# Nanobody mutations at the surface of a DUF465 protein

The target is a DUF465 domain-containing protein from Candidatus Bathyarchaeota archaeon.

Target sequence: MSALMAGDKRVEREYRRLLKERDRLVDELRDLKKRYEKGEMDEETYQRNRYDLERRIVEVMDRITQLKFLLGAG

Starting nanobody, numbered sequentially along the chain: QVQLQESGGGLVQAGGSLRLSCAASGRTSIINAVGWFRQAPGKEREFVTAIDLDGGSTNYADSVKGRFTISRDNAKNTAYLQMNSLKPEDTAVYYCAGRLVRLSGPENYYDYWGQGTQVTVSS

Folding the sequences together gives this model.
Amino acid sequence: MSALMAGDKRVEREYRRLLKERDRLVDELRDLKKRYEKGEMDEETYQRNRYDLERRIVEVMDRITQLKFLLGAG
Amino acid sequence: QVQLQESGGGLVQAGGSLRLSCAASGRTSIINAVGWFRQAPGKEREFVTAIDLDGGSTNYADSVKGRFTISRDNAKNTAYLQMNSLKPEDTAVYYCAGRLVRLSGPENYYDYWGQGTQVTVSS
Repeated sequence: MSALMAGDKRVEREYRRLLKERDRLVDELRDLKKRYEKGEMDEETYQRNRYDLERRIVEVMDRITQLKFLLGAG
Repeated sequence: QVQLQESGGGLVQAGGSLRLSCAASGRTSIINAVGWFRQAPGKEREFVTAIDLDGGSTNYADSVKGRFTISRDNAKNTAYLQMNSLKPEDTAVYYCAGRLVRLSGPENYYDYWGQGTQVTVSS
């Protein structure tokens, strides 16, 4: 198998891993909001954790976009 | 942070038209859909319409099909709701909502909400 074929498999695996990571982060963010709405944390803690989770989602989405471009598929 | 702000609400006579705007700011790249919901006094919030930001697909509640049109301007990070042939039963607070990108899971769950804009349709 050529180096290009091996690189494609690695890119495909990382792409799938990032999709799962995105979904995990979204689930975590939704759980955070649910806990806050139930009164289980204060406003400052909620806003700080929300900001961090949103930042991490942006980072994952940027990488997903980069890998999607490399794979030539939408 | 993702922030959504509605505008364009007001008082209008039955049969009239209004155009609502939903301006998104902050980390908007994590949103893959914008929806409109409404809540009349004493009733539960209900879905009105949504647009998928990737493909532009739209979905409408039966009660508004043919009268309301959702659209977007990606350059302005703004979604619009054109409301025509308004009826008194359309009177409600209208909320813009944004949905996070997700591979799978509930498609009707919206993660970010505006503060709402009042639409009042007089008979």

All structures and effects on binding described here are computed, and none has been tested by experiment.

## Around target Arg30 and Tyr51

The first step mutates Asp111 to Ala in the nanobody's CDR3, and predicted affinity decreases. Asp111 lies against target Arg30 and forms a salt bridge with it, while a hydrogen bond involving backbone links it to target Lys33. The alanine variant has no reliable modeled pose, so its contacts are unknown. A methyl group cannot pair with a positive charge, which makes loss of the salt bridge the likely cause. The starting design remains the current lead.

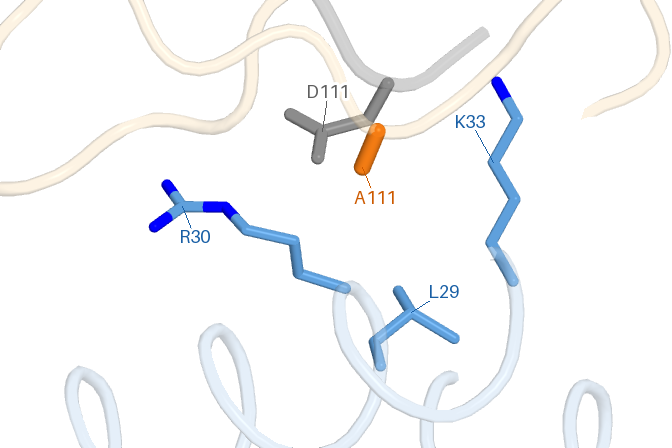
Asp111 to Ala beside target Leu29, Arg30 and Lys33, with the old side chain in gray, the new one in orange and target residues in blue. The close-ups each come from a single predicted structure, whose polar contacts are dashed; the text goes by what most predictions agree on, which may be fewer bonds.

Next, Arg27 to Lys in CDR1 and Asn108 to Asp in CDR3 together give a better predicted binder. Arg27 hydrogen-bonds to both the side chain and backbone of target Tyr51, and rests against Tyr51, Glu54, Arg55 and Val58. Lysine keeps this packing without the hydrogen bonds, and the nanobody's Gln1 also loses its backbone hydrogen bond to target Glu54. Position 108 has no lasting contact before or after. The contacts do not explain the gain, and neither mutation can be credited alone. Both enter the current lead.

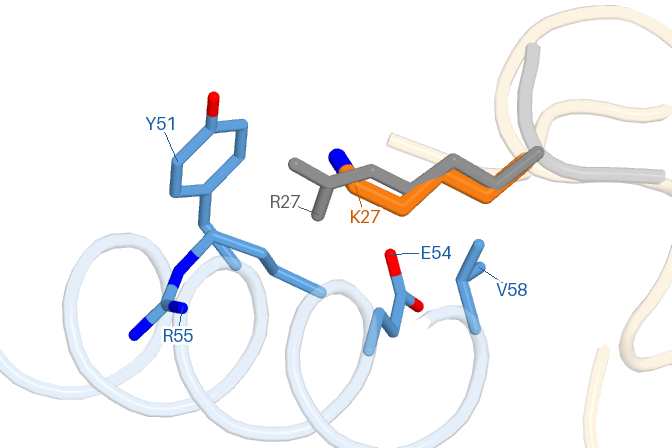
Arg27 to Lys, shown with target Tyr51, Glu54, Arg55 and Val58.

Asp111 to Ser is strongly disfavored by the calculation and is discarded. The aspartate's salt bridge to target Arg30 and its link to Lys33 give way to an uncertain binding mode. Serine can hydrogen-bond, but it is short and neutral. Taken with the alanine result, this suggests that the position needs a negative charge and that polarity alone is insufficient.

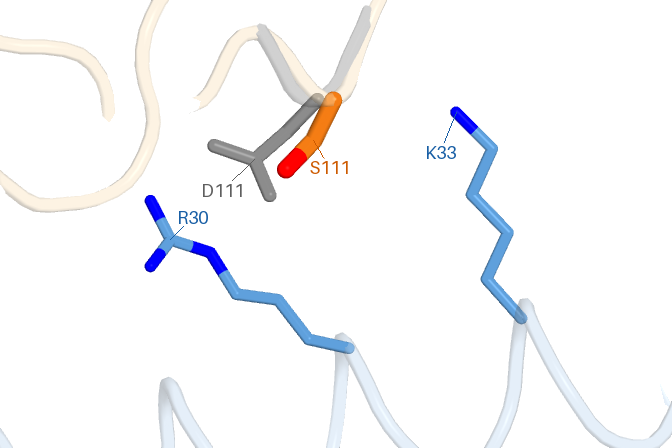
Asp111 to Ser near target Arg30 and Lys33, with the variant superimposed on the earlier design's pose.

## Along CDR1 and CDR3

Changing Ser29 to Asp in CDR1 makes a poorer predicted binder, so serine stays. It only grazes target Val58 and Met61, and the variant cannot be placed with confidence. A carboxylate may be costly beside these nonpolar side chains, where it would give up water without gaining a partner. The nearby target Asp62 could also repel it.

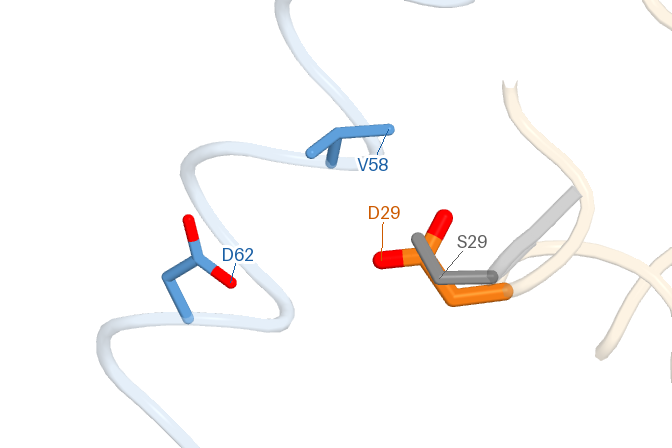
Ser29 to Asp, shown with target Val58 and Asp62.

Predicted affinity also decreases when Ser104 to Lys is combined with Tyr109 to Trp, both in CDR3. In the current lead, Ser104 brushes target Asp23 and Tyr109 lies against target Arg30. The double mutant has no dependable pose. The added charge, the larger ring or both could be responsible, and neither mutation is kept.

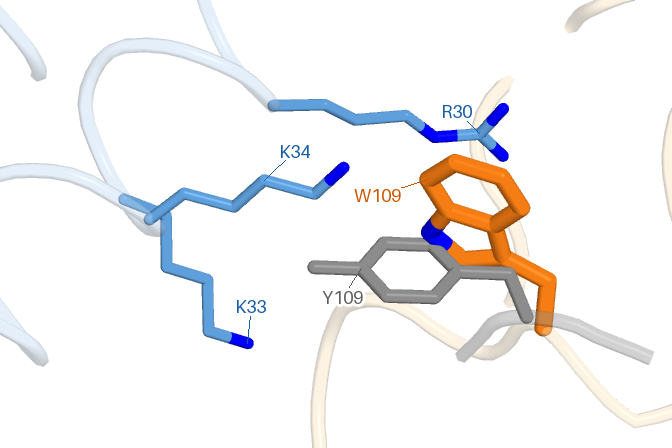
Tyr109 to Trp, shown with target Arg30, Lys33 and Lys34.

Tyr112 to Gly, at the end of CDR3, yields a much poorer predicted binder. The tyrosine both rests on target Glu54 and hydrogen-bonds to it, a natural role for a broad ring tipped with a hydroxyl. Glycine offers neither feature and may also loosen the loop. No convincing complex emerges, and Tyr112 is retained.

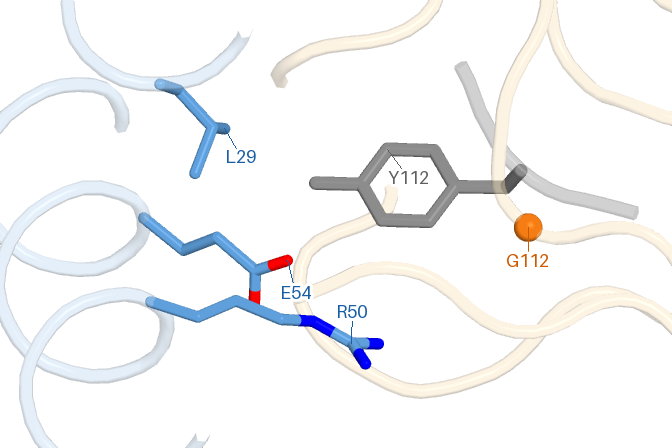
Tyr112 to Gly near target Leu29, Arg50 and Glu54, with the variant overlaid on the earlier design's pose.

With Pro106 to Phe in CDR3, predicted affinity is essentially unchanged. Neither residue makes persistent contact with the target, although the nanobody's Gln1 regains its backbone hydrogen bond to target Glu54. The added hydrophobic surface apparently finds nothing to cover, and the current lead keeps proline.

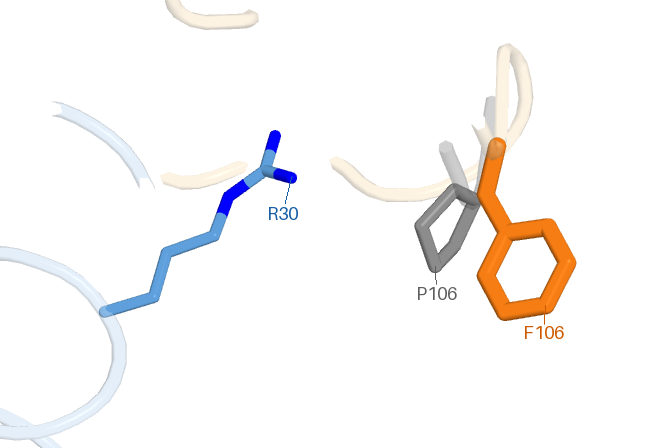
Pro106 to Phe, shown with target Arg30.

## The target helix from Leu19 to Arg30

The calculation favors the next step, Leu103 to Ala in CDR3. Leucine touches target Leu19 and makes a backbone hydrogen bond with target Asp23. Alanine gives up the Leu19 contact and keeps the hydrogen bond. A lost contact does not account for an improvement, but it does suggest that the main chain is the useful part of this residue. Ala103 joins the current lead.

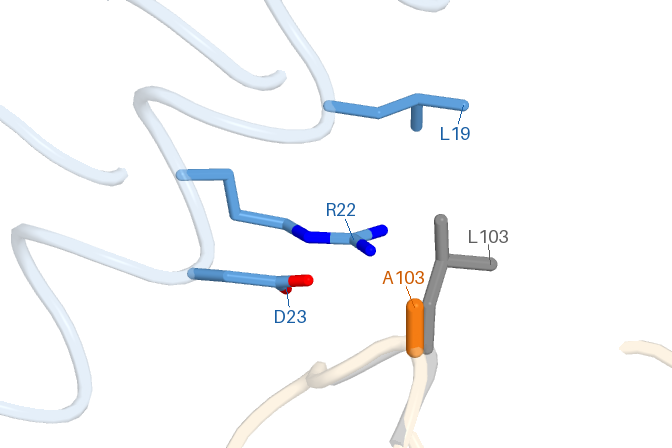
Leu103 to Ala, shown with target Leu19, Arg22 and Asp23.

Leu100 to Ile, also in CDR3, is disfavored by the calculation and is not carried forward. Leucine reaches both Val26 and Leu29 on the target, whereas isoleucine reaches only Val26. The nanobody's Arg102 also stops packing against target Asp23. Isoleucine has the same atoms as leucine but branches closer to the backbone, so this nonpolar patch seems to be sensitive to shape.

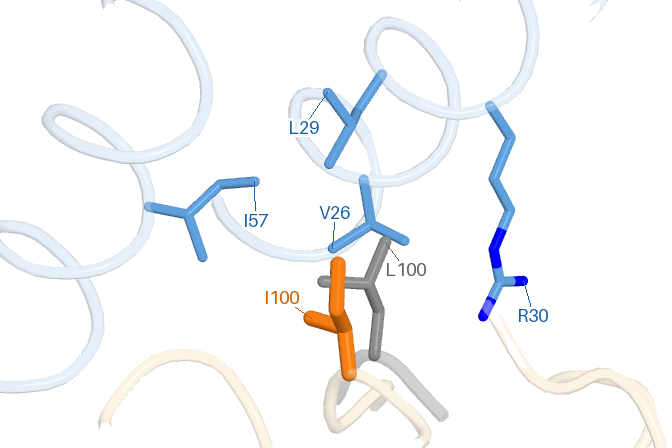
Leu100 to Ile, shown with target Val26, Leu29, Arg30 and Ile57.

Mutating Ala103 to Arg leaves predicted affinity about where it was. The backbone hydrogen bond with target Asp23 persists, while the new positive charge sits close to another on target Arg22. The position evidently has room for a long side chain, so size alone is unlikely to explain why alanine outperforms leucine. Alanine stays in the current lead.

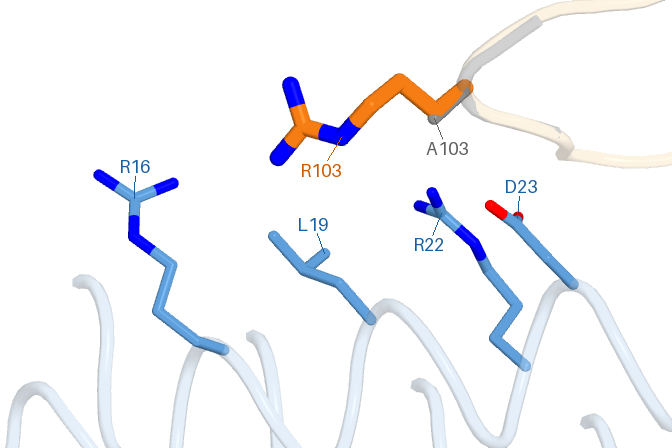
Ala103 to Arg, shown with target Arg16, Leu19, Arg22 and Asp23.

Pairing Ile30 to Tyr in CDR1 with Arg102 to Gln in CDR3 sharply decreases predicted affinity. Ile30 sits against target Glu54, Ile57 and Val58. Arg102 lies along target Asp23 and Val26 and forms a salt bridge with Asp27, despite the like charge of Arg30 nearby. The variant's pose is unresolved. Tyrosine might crowd the site that isoleucine fills, and glutamine cannot form a salt bridge, but this step cannot separate the two effects. Both mutations are dropped.

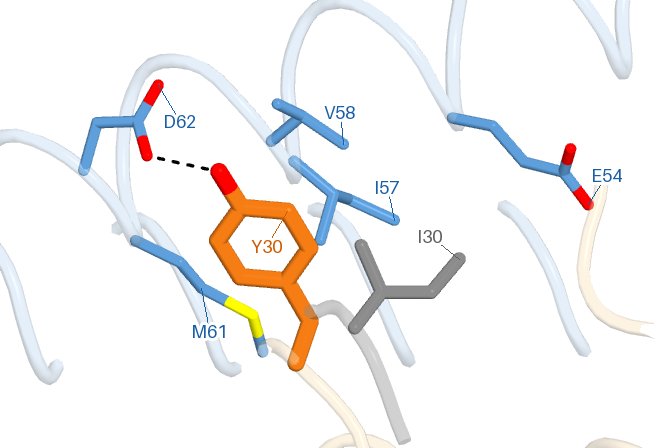
Ile30 to Tyr, shown with target Glu54, Ile57, Val58, Met61 and Asp62.

## Across the two target helices

Predicted affinity increases with Tyr109 to Gln in CDR3. Glutamine lies against target Arg30 just as tyrosine does, so an aromatic ring appears unnecessary here. Elsewhere, the nanobody's Lys27 loses contact with target Tyr51 and Arg55. A flexible polar side chain may suit this charged surface, though the contacts offer no clear reason for the gain. This variant becomes the current lead.

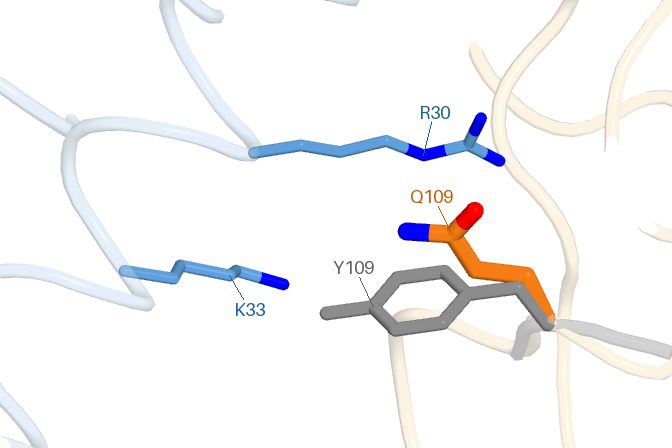
Tyr109 to Gln, shown with target Arg30 and Lys33.

Leu100 to Ile, now made on the lead carrying Gln109, produces a far poorer predicted binder. Leucine again spans target Val26 and Leu29, but this time the isoleucine variant has no trustworthy pose. The same direction of effect in two backgrounds supports the idea that leucine's shape matters, and leucine stays.

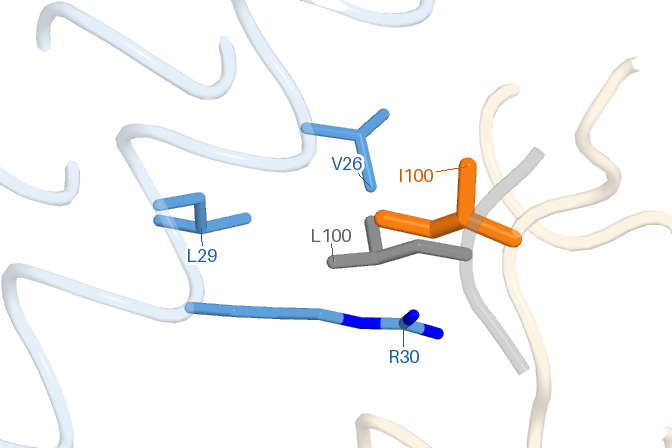
Leu100 to Ile in the Gln109 background, shown with target Val26, Leu29 and Arg30.

The calculation heavily disfavors Tyr112 to Lys. Tyrosine supplies packing and a hydrogen bond at target Glu54, and with lysine the binding mode becomes uncertain. Lysine could in principle pair with the glutamate, but it lacks the flat ring and would bring positive charge toward target Lys33 and Arg50. Together, the glycine and lysine results point to a need for tyrosine's shape and hydrogen bonding, and the current lead keeps it.

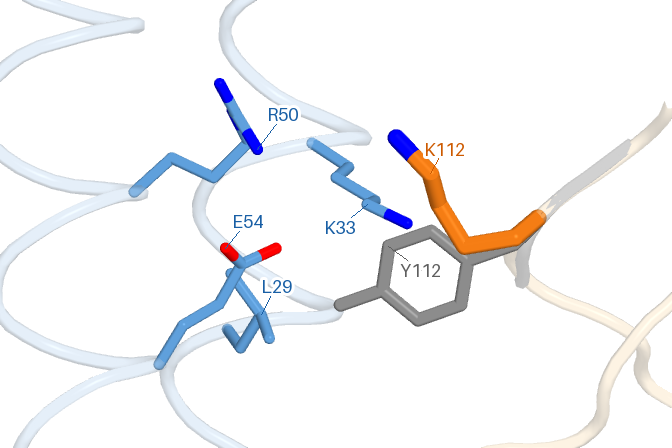
Tyr112 to Lys near target Leu29, Lys33, Arg50 and Glu54, with the variant placed on the earlier design's pose.

Lys27 to Asp and Arg102 to Tyr, made together, have little net effect on predicted affinity. Lys27 packs against target Glu54 and Val58, whereas aspartate keeps the Val58 contact and puts a negative charge near Glu54. Arg102, which here forms salt bridges with target Asp23 and Asp27, gives way to a tyrosine resting on target Arg22. This removes one positive charge from beside target Arg30, but the nanobody's Arg99 now approaches that residue.

Gains and losses may cancel. The arginine at 102 is dispensable in this combination, which cautions against blaming the earlier Ile30 to Tyr and Arg102 to Gln result on the lost salt bridge alone. The current lead is unchanged.

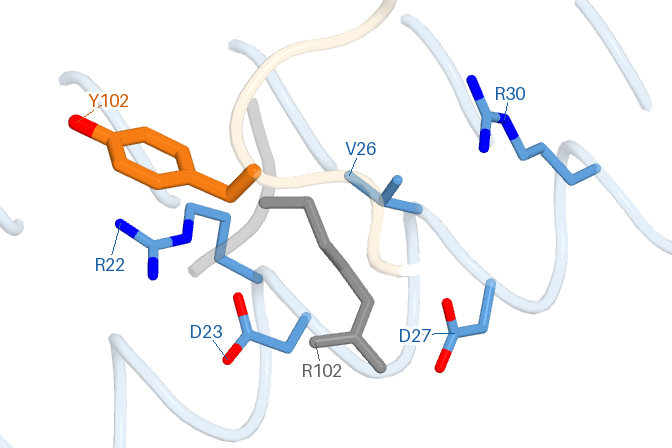
Arg102 to Tyr, shown with target Arg22, Asp23, Val26, Asp27 and Arg30.

Gly105 to Ser in CDR3 gives a much better predicted binder. Glycine has no stable contact with the target, while serine hydrogen-bonds to target Arg30. This new bond probably drives the gain, since a small hydroxyl can accept a hydrogen bond from arginine with little added bulk. Replacing glycine may also steady the loop. Ser105 is carried forward.

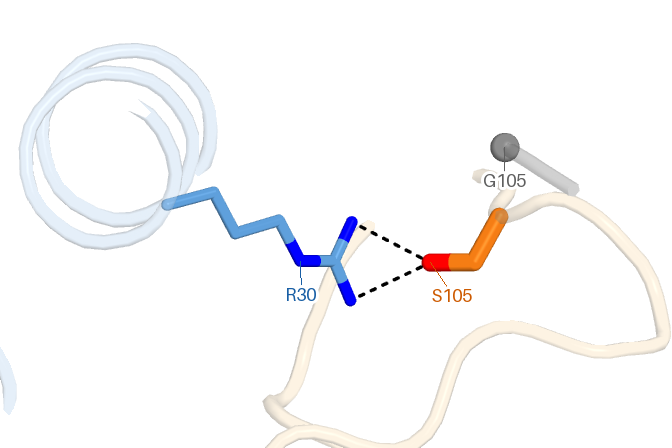
Gly105 to Ser, shown with target Arg30.

## The interface as a whole

The best design carries Arg27 to Lys, Leu103 to Ala, Gly105 to Ser, Asn108 to Asp and Tyr109 to Gln. Its predicted affinity is far higher than that of the starting nanobody, and its interface is modeled with confidence.

Final sequence: QVQLQESGGGLVQAGGSLRLSCAASGKTSIINAVGWFRQAPGKEREFVTAIDLDGGSTNYADSVKGRFTISRDNAKNTAYLQMNSLKPEDTAVYYCAGRLVRASSPEDQYDYWGQGTQVTVSS

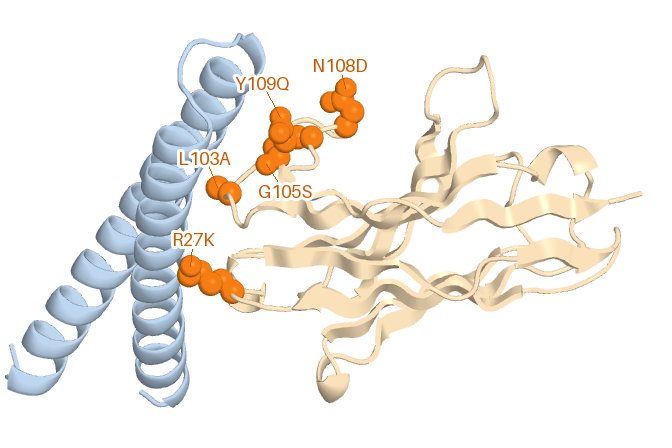
The final complex, with the target in pale blue, the nanobody in pale orange and side chains that differ from the start as orange spheres.

The predictions favor a binder that surrounds target Arg30 with acidic and neutral polar groups: Asp111 for a salt bridge, Ser105 for a hydrogen bond and Gln109 for packing. At target Glu54, they favor the ring and hydroxyl of Tyr112.

The target's nonpolar surface appears to call for well-fitted aliphatic side chains. Leu100 covers target Val26 and Leu29, Val101 meets Arg22 and Met61, and Ile30 meets Ile57 and Val58. Of these, only Leu100 is tested alone. Arg102 pairs with target Asp27 but is replaceable in at least one combination. Positions 27, 103 and 106 seem more tolerant, and alanine is enough at 103 to keep the backbone hydrogen bond with target Asp23.

The calculations argue against removing the charge at nanobody position 111, replacing Tyr112 with glycine or lysine, substituting isoleucine for Leu100, or placing aspartate at position 29 beside the target's nonpolar patch.